A lone glutamine, set among phenylalanines and leucines, marks the site examined here on a group 1 truncated hemoglobin from a Myxococcales bacterium. The binder is a helical miniprotein of 92 residues. Structures and outcomes are all computed, and no experiment supports what is said about binding.

Target sequence: MSQTIYDKYGFDAISTIVHDFYGRVLKCDVTAPYFKGYNMERIIKHQTEFLCMLLGGPAKYKGRELEMAHRNLAISEEAFDEVADLLDETLEDHGLTDDEREAVIGAVGATRGVIVRET

Starting binder: SEDEEELKKLVEELEQMLKALEENAHNRDFIEKNFDYFAAMMQRALRAMEKVDSDSPTVREARRLVLQLVAFFMILSFFAFIAAAEEEEEEQ

Backbone model:
Amino acid sequence: MSQTIYDKYGFDAISTIVHDFYGRVLKCDVTAPYFKGYNMERIIKHQTEFLCMLLGGPAKYKGRELEMAHRNLAISEEAFDEVADLLDETLEDHGLTDDEREAVIGAVGATRGVIVRET
Amino acid sequence: SEDEEELKKLVEELEQMLKALEENAHNRDFIEKNFDYFAAMMQRALRAMEKVDSDSPTVREARRLVLQLVAFFMILSFFAFIAAAEEEEEEQ
Repeated sequence: MSQTIYDKYGFDAISTIVHDFYGRVLKCDVTAPYFKGYNMERIIKHQTEFLCMLLGGPAKYKGRELEMAHRNLAISEEAFDEVADLLDETLEDHGLTDDEREAVIGAVGATRGVIVRET
Repeated sequence: SEDEEELKKLVEELEQMLKALEENAHNRDFIEKNFDYFAAMMQRALRAMEKVDSDSPTVREARRLVLQLVAFFMILSFFAFIAAAEEEEEEQ
């Protein structure tokens, strides 16, 4: 019985990766301050549900998540780079190939102009 | 095969979608207006991949593009979720 990509990267896999990633972000001195005081359980849950929906899971996009993507949080280049590095390390530890990680990091890099104010 | 030809067409569409997202990442209205289409196309591609030999170069290319699209949206939403959580806290 062949497995689908969604079955391989379904809710349990996505949830595990998201928890691990956020855990690394919250331990890093450069990135953790941006998240101080927030309900991280809620953030992780919303992120997991959003990604599951993109991959064909049961959740529906409600519009608010991307509506707020352009708020000016004054993210530094250093913090953006560290987030990308932490994501890359997380994906490696969860078995993504070098080619898959390169594709992911390239796409992350494409968002820099939207996220970082001080290009 | 017909299945592989369908997947090749979806790969071309995914490539165009990724380029459009990269060019319009700053454009909130563009992303919101097209989000359902982007999600539907990614989901079609995932289903189409199941019908093709998993060792196919086309499946590998489709998988890479889906990962790129997911990563793009993940990072955008990552910072948006922080803003949403901050807003709820202020309301209390």

The glutamine is the target's Gln47, which hydrogen-bonds to Ser77 on the binder's third helix. That helix runs along a largely nonpolar surface, with the second helix beside it. Each candidate is made from, and compared with, the parent sequence, meaning the best design so far. Swaps are always in the binder.

The first candidate takes Phe35 to Tyr in the second helix and Phe78 to Arg in the third, and it comes out behind in the prediction. Phe78 sits among the target's Phe21, Tyr22, Val25, Phe35 and Val83. Arginine hydrogen-bonds to Tyr22 but loses Phe21 and both valines. The binder's Tyr35 keeps the target's Phe50 and Leu66 while losing Met53, Leu54 and Tyr61, and the pose shifts. A charge in a greasy pocket is a plausible cost, though either swap could be responsible.

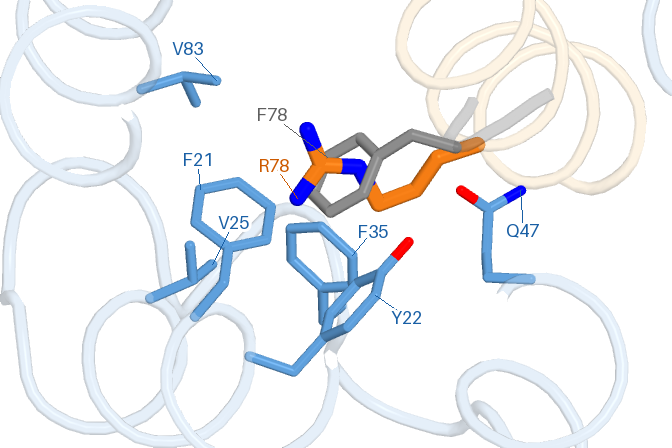
Phe78 to Arg near the target's Phe21, Tyr22, Val25, Phe35 and Val83, with the old side chain gray, the new one orange and target residues blue. Each close-up shows one of several predicted models, with close polar atoms joined by dashes; the discussion ignores those that don't recur across predictions.

Val70 to Trp, in the third helix, leaves predicted affinity about level. Valine touches the target's Leu55. Tryptophan keeps that contact, extends to Leu51 and Leu54, and hydrogen-bonds to the Leu51 backbone. There is evidently room for a large ring, but the added contacts bring no clear benefit, and valine stays.

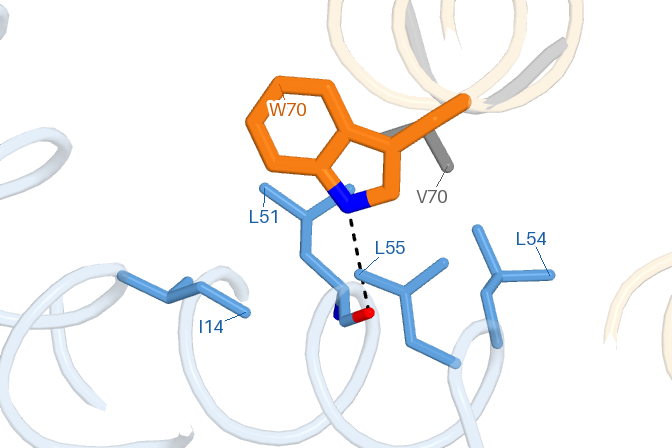
Val70 to Trp beside the target's Leu51, Leu54 and Leu55.

With Phe35 to Ile and Arg63 to Asn, predicted affinity increases. Isoleucine holds the target's Phe50 and Leu54 and gives up Met53, Tyr61 and Leu66. In the third helix, Arg63 leans on the target's Ile5 and forms a salt bridge with Glu100, whereas asparagine makes only a hydrogen bond to Glu100. Both positions touch less of the target, so the contacts do not explain the gain. Both swaps enter the parent sequence.

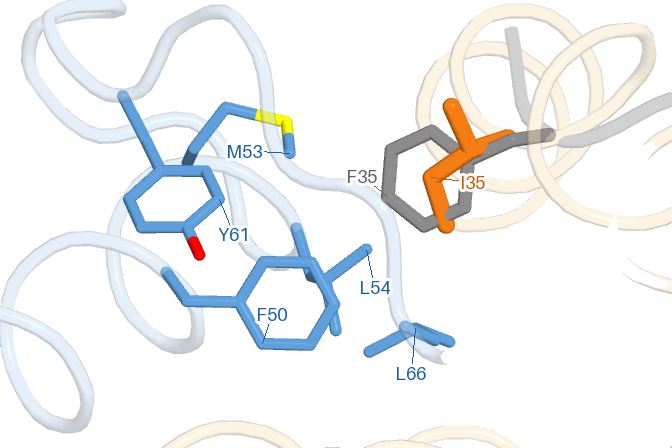
Phe35 to Ile with the target's Phe50, Met53, Leu54, Tyr61 and Leu66.

Asn27 to Arg together with Met74 to Ala makes little difference to the prediction. Loop position 27 has no lasting contact in either form. Met74, in the third helix, reaches the target's Phe21, Leu51 and Leu87, while alanine reaches only Leu51. The neighboring binder Ile75 picks up Leu87, which may compensate. The parent sequence is kept.

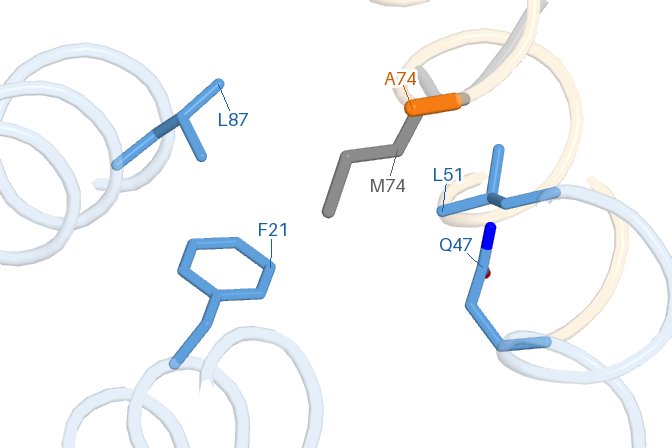
Met74 to Ala near the target's Phe21, Gln47, Leu51 and Leu87.

The pairing of Ile35 to Arg with Phe79 to Leu is predicted to destabilize the complex. Arg35 keeps the target's Phe50, trades Leu54 for Met53 and forms a salt bridge with Glu65. In the third helix, Leu79 retains the target's Ile115 and finds Leu73, but leaves its Ile75, Phe80 and Val83. The binder's Asn63 also loses its hydrogen bond. The new salt bridge may be poor payment for putting a charge beside a nonpolar patch, but the swaps cannot be separated, and neither is retained.

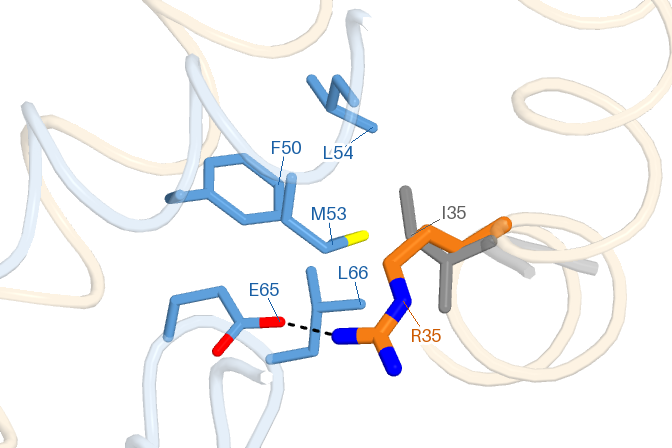
Ile35 to Arg among the target's Phe50, Met53, Leu54, Glu65 and Leu66.

When Ile75 to Lys is combined with Glu86 to Phe, predicted affinity is far lower. The binder can no longer be placed reliably, so there are no new contacts to read. In the parent sequence, Ile75 of the third helix rests against the target's Val108 and Thr111, while Glu86, in the tail, only grazes Tyr38 and Leu73. Burying a lysine charge is the likelier cause, although it is not tested alone. Both swaps are dropped.

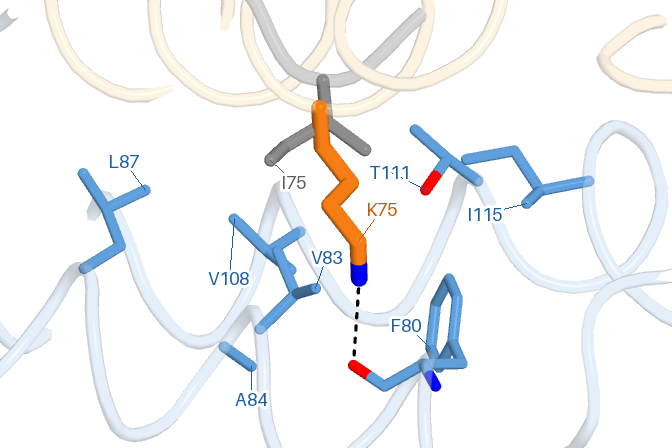
Ile75 to Lys with the target's Phe80, Val83, Leu87, Val108, Thr111 and Ile115.

Predicted affinity decreases with Arg47 to Lys in the second helix and Val66 to Ala in the third. Both positions are peripheral. Arg47 has no persistent partner, and lysine just brushes the target's Thr4. Position 66 exchanges a faint contact with the target's Leu55 for one with Ile5. Elsewhere, the binder's Gln43 loses Leu55 and its hydrogen bond to the Leu54 backbone, and Asn63 lets go of Glu100. The cost may therefore be indirect, through how the helices sit. The parent sequence stands.

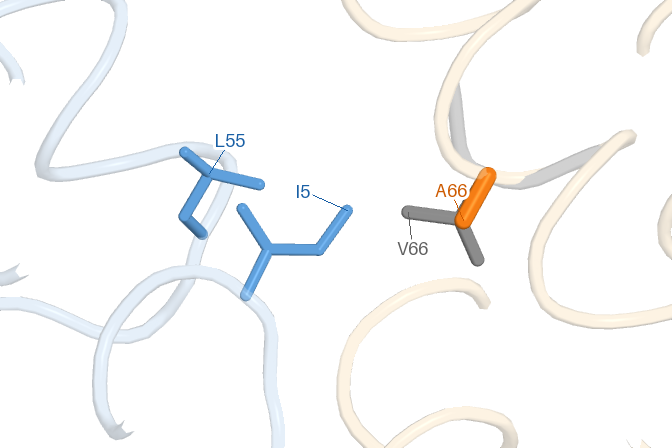
Val66 to Ala near the target's Ile5 and Leu55.

A candidate with Arg60 to Tyr and Phe79 to Tyr, both in the third helix, ties with the parent sequence in the prediction and is set aside. At position 60, a salt bridge to the target's Asp99 becomes a hydrogen bond and side-chain contact with the same residue. Tyr79 meets the target's Ile75, Phe80, Val83 and Ile115 just as phenylalanine does, so the hydroxyl appears to be tolerated.

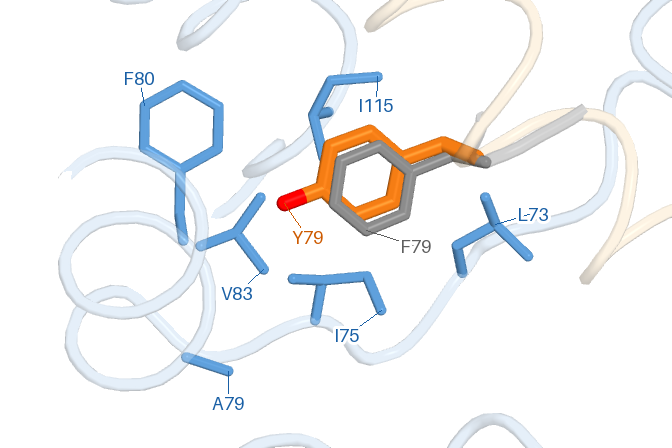
Phe79 to Tyr with the target's Leu73, Ile75, Phe80, Val83 and Ile115.

For Arg60 to Ala plus Glu90 to Arg, predicted affinity is essentially unchanged. Alanine gives up the salt bridge to the target's Asp99, and the binder's Arg64 loses its own bridge and hydrogen bond there too. Tail position 90 stays clear of the target before and after. Charge pairing with Asp99 seems to contribute little, as is common where water competes. Neither swap is carried forward.

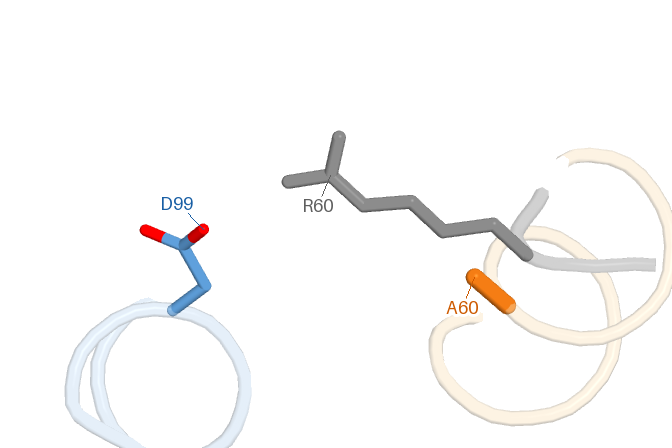
Arg60 to Ala beside the target's Asp99.

Phe78 to Tyr and Phe81 to Ile, both in the third helix, put the next candidate behind in the prediction. Tyr78 keeps most of the pocket but loses the target's Val25. Phe81 lies across the target's Ile43, His46 and Gln47; isoleucine keeps only Ile43 and adds Glu65. Tyrosine and the earlier arginine both bring polarity to position 78, suggesting that the pocket prefers a plain ring, though the loss of the ring at 81 could matter as much. Both phenylalanines stay.

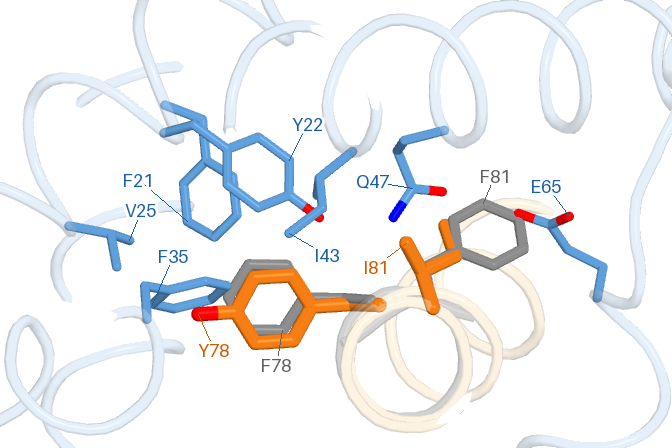
Phe78 to Tyr and Phe81 to Ile with the target's Phe21, Tyr22, Val25, Phe35, Ile43, Gln47 and Glu65.

Swapping Ile75 to Leu and Glu89 to Ser yields lower predicted affinity. Leucine still meets the target's Val108 but no longer Thr111. In the tail, serine loses the glancing contact that Glu89 makes with Tyr38. Since leucine is just as nonpolar as isoleucine, position 75 may be sensitive to shape as well as charge, although the tail swap could share the cost. The candidate is discarded.

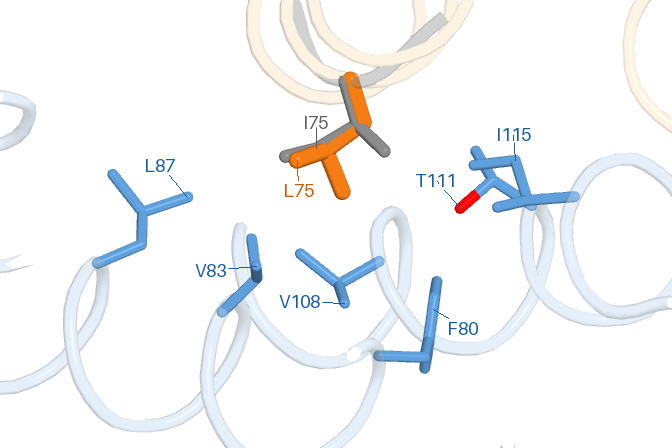
Ile75 to Leu with the target's Phe80, Val83, Leu87, Val108, Thr111 and Ile115.

Glu50 to Phe with Ala85 to Met has no clear effect on the predicted stability of the complex. Glu50, in the second helix, hydrogen-bonds to the target's Thr4 but sits near the like charge of Asp7. Phenylalanine removes both features and touches Gln3. In the tail, Met85 reaches the target's Arg42, Ile43 and His46, where alanine has no steady partner. Gains and losses at these edges may cancel, and the parent sequence remains.

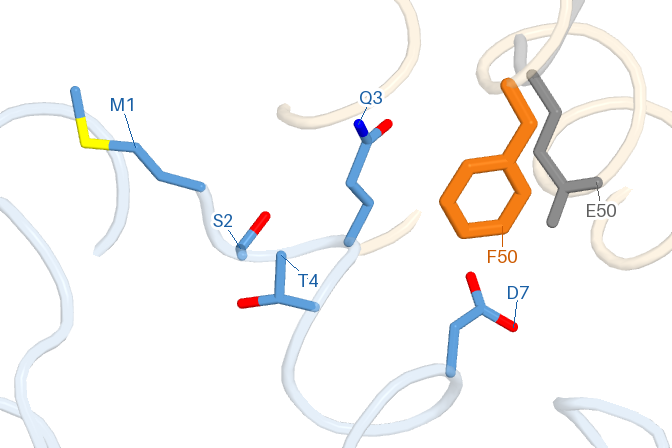
Glu50 to Phe near the target's Gln3, Thr4 and Asp7.

The prediction is also about even for Arg28 to Gln and Ile31 to Glu, early in the second helix. Glutamine lies against the target's Glu67 as arginine does. Glu31 abandons the nonpolar contact with Leu66 and only skims His70. This rim appears forgiving of changes in charge, and the swaps are not adopted.

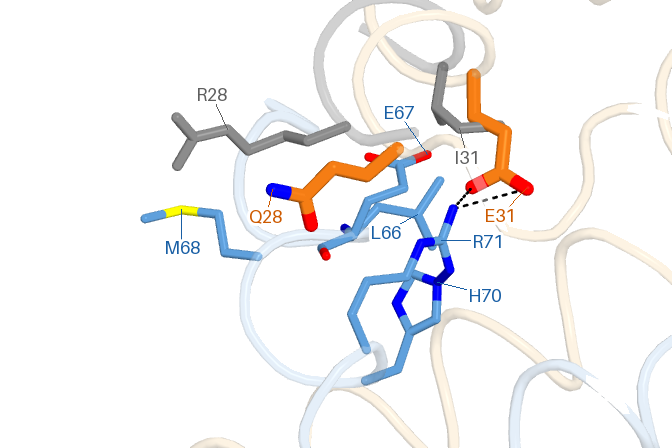
Arg28 to Gln and Ile31 to Glu beside the target's Leu66, Glu67 and His70.

Phe79 to Ala with Glu90 to Leu is predicted to stabilize the complex. Alanine keeps only the target's Ile115, leaving its Ile75, Phe80 and Val83, and position 90 again has no steady contact. The binder's Ile82 now reaches the target's Ile75, and Arg28 forms a salt bridge with Glu67. Removing the ring may let the helix settle differently. Leucine at 79 accompanied a predicted loss, but alongside Arg35, so the effect of size remains uncertain. Both swaps join the parent sequence.

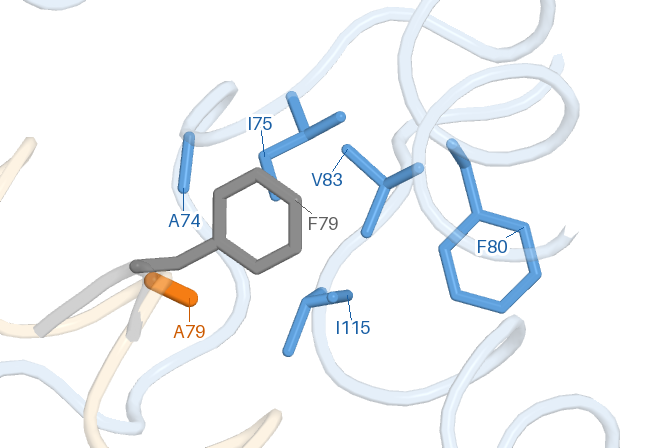
Phe79 to Ala with the target's Ile75, Phe80, Val83 and Ile115.

Glu87 to Pro, alone in the tail, comes out ahead in the prediction. Glutamate has only a faint contact with the target's Met68, and proline has no steady one. The gains appear nearby: the binder's Phe81 makes a backbone hydrogen bond with the target's Tyr38, and both Phe81 and Glu86 meet the target's Arg64. Proline restricts the backbone and may steer the tail toward these partners. It is carried forward.

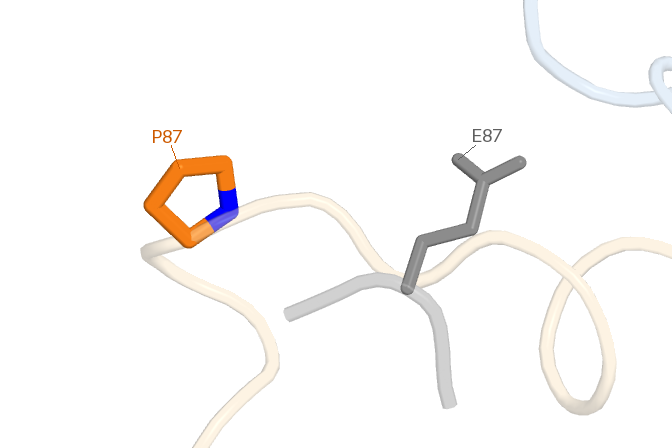
Glu87 to Pro, with the old binder laid onto the new pose and no target residue close enough to draw.

With Ala85 to Asp, also alone in the tail, predicted affinity decreases. Alanine now rests against the target's Tyr38, and aspartate leaves it for a salt bridge with Arg71. The binder's Glu86 loses its bridge to the target's Arg64, and Glu88 loses His46. The new charge seems to draw the tail away from a better arrangement, so alanine stays.

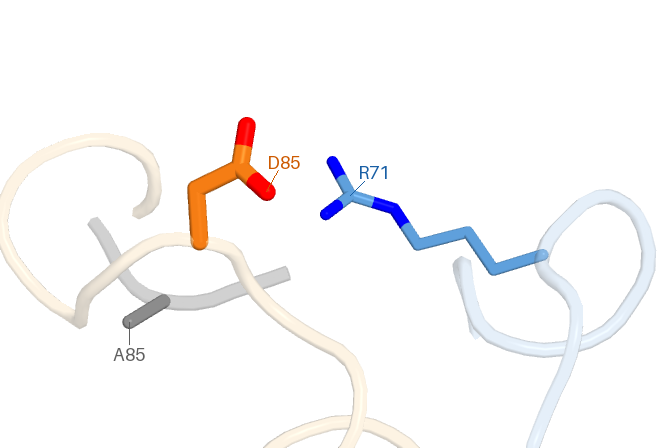
Ala85 to Asp with the target's Arg71, the old binder laid onto the new pose.

The best design overall carries Phe35 to Ile, Arg63 to Asn, Phe79 to Ala, Glu87 to Pro and Glu90 to Leu. It comes out far ahead of the start in the prediction, with a confidently modelled interface.

Final binder: SEDEEELKKLVEELEQMLKALEENAHNRDFIEKNIDYFAAMMQRALRAMEKVDSDSPTVREANRLVLQLVAFFMILSFAAFIAAAEPEELEQ

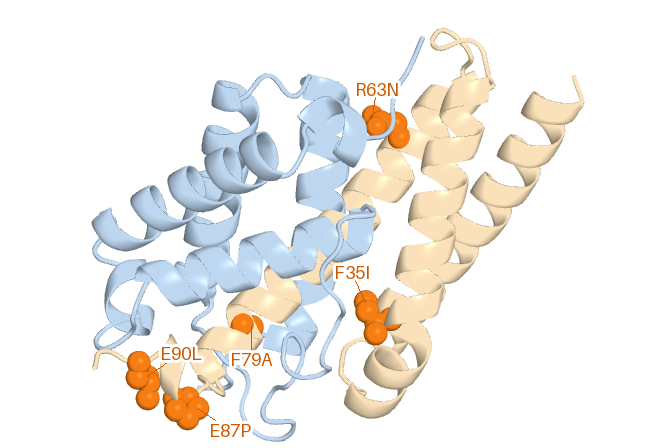
The whole final complex, with the target pale blue, the binder pale orange and side chains that differ from the start as orange spheres.

For this target, the predictions favor a nonpolar third helix with Ser77 facing the target's Gln47, though that serine is never varied. They favor phenylalanine at binder position 78 for the pocket around the target's Phe21 and Val25, phenylalanine at 81 across Ile43 and His46, and isoleucine at 75 against Val108 and Thr111. The best design also has a compact nonpolar residue at 35, asparagine at 63 and alanine at 79. All these preferences, apart from the serine, rest on paired swaps. The one gain traced to a single swap is proline at 87, in a tail that ends up modelled along the target's Tyr38, His46 and Arg64.

The predictions argue against charge at binder positions 35, 75 and 78, and against aspartate at 85. Extra bulk at 70 and salt bridges to the target's Asp99 bring no clear predicted benefit. What they favor is side chains that fit the nonpolar core, even when the alternatives touch more of the target.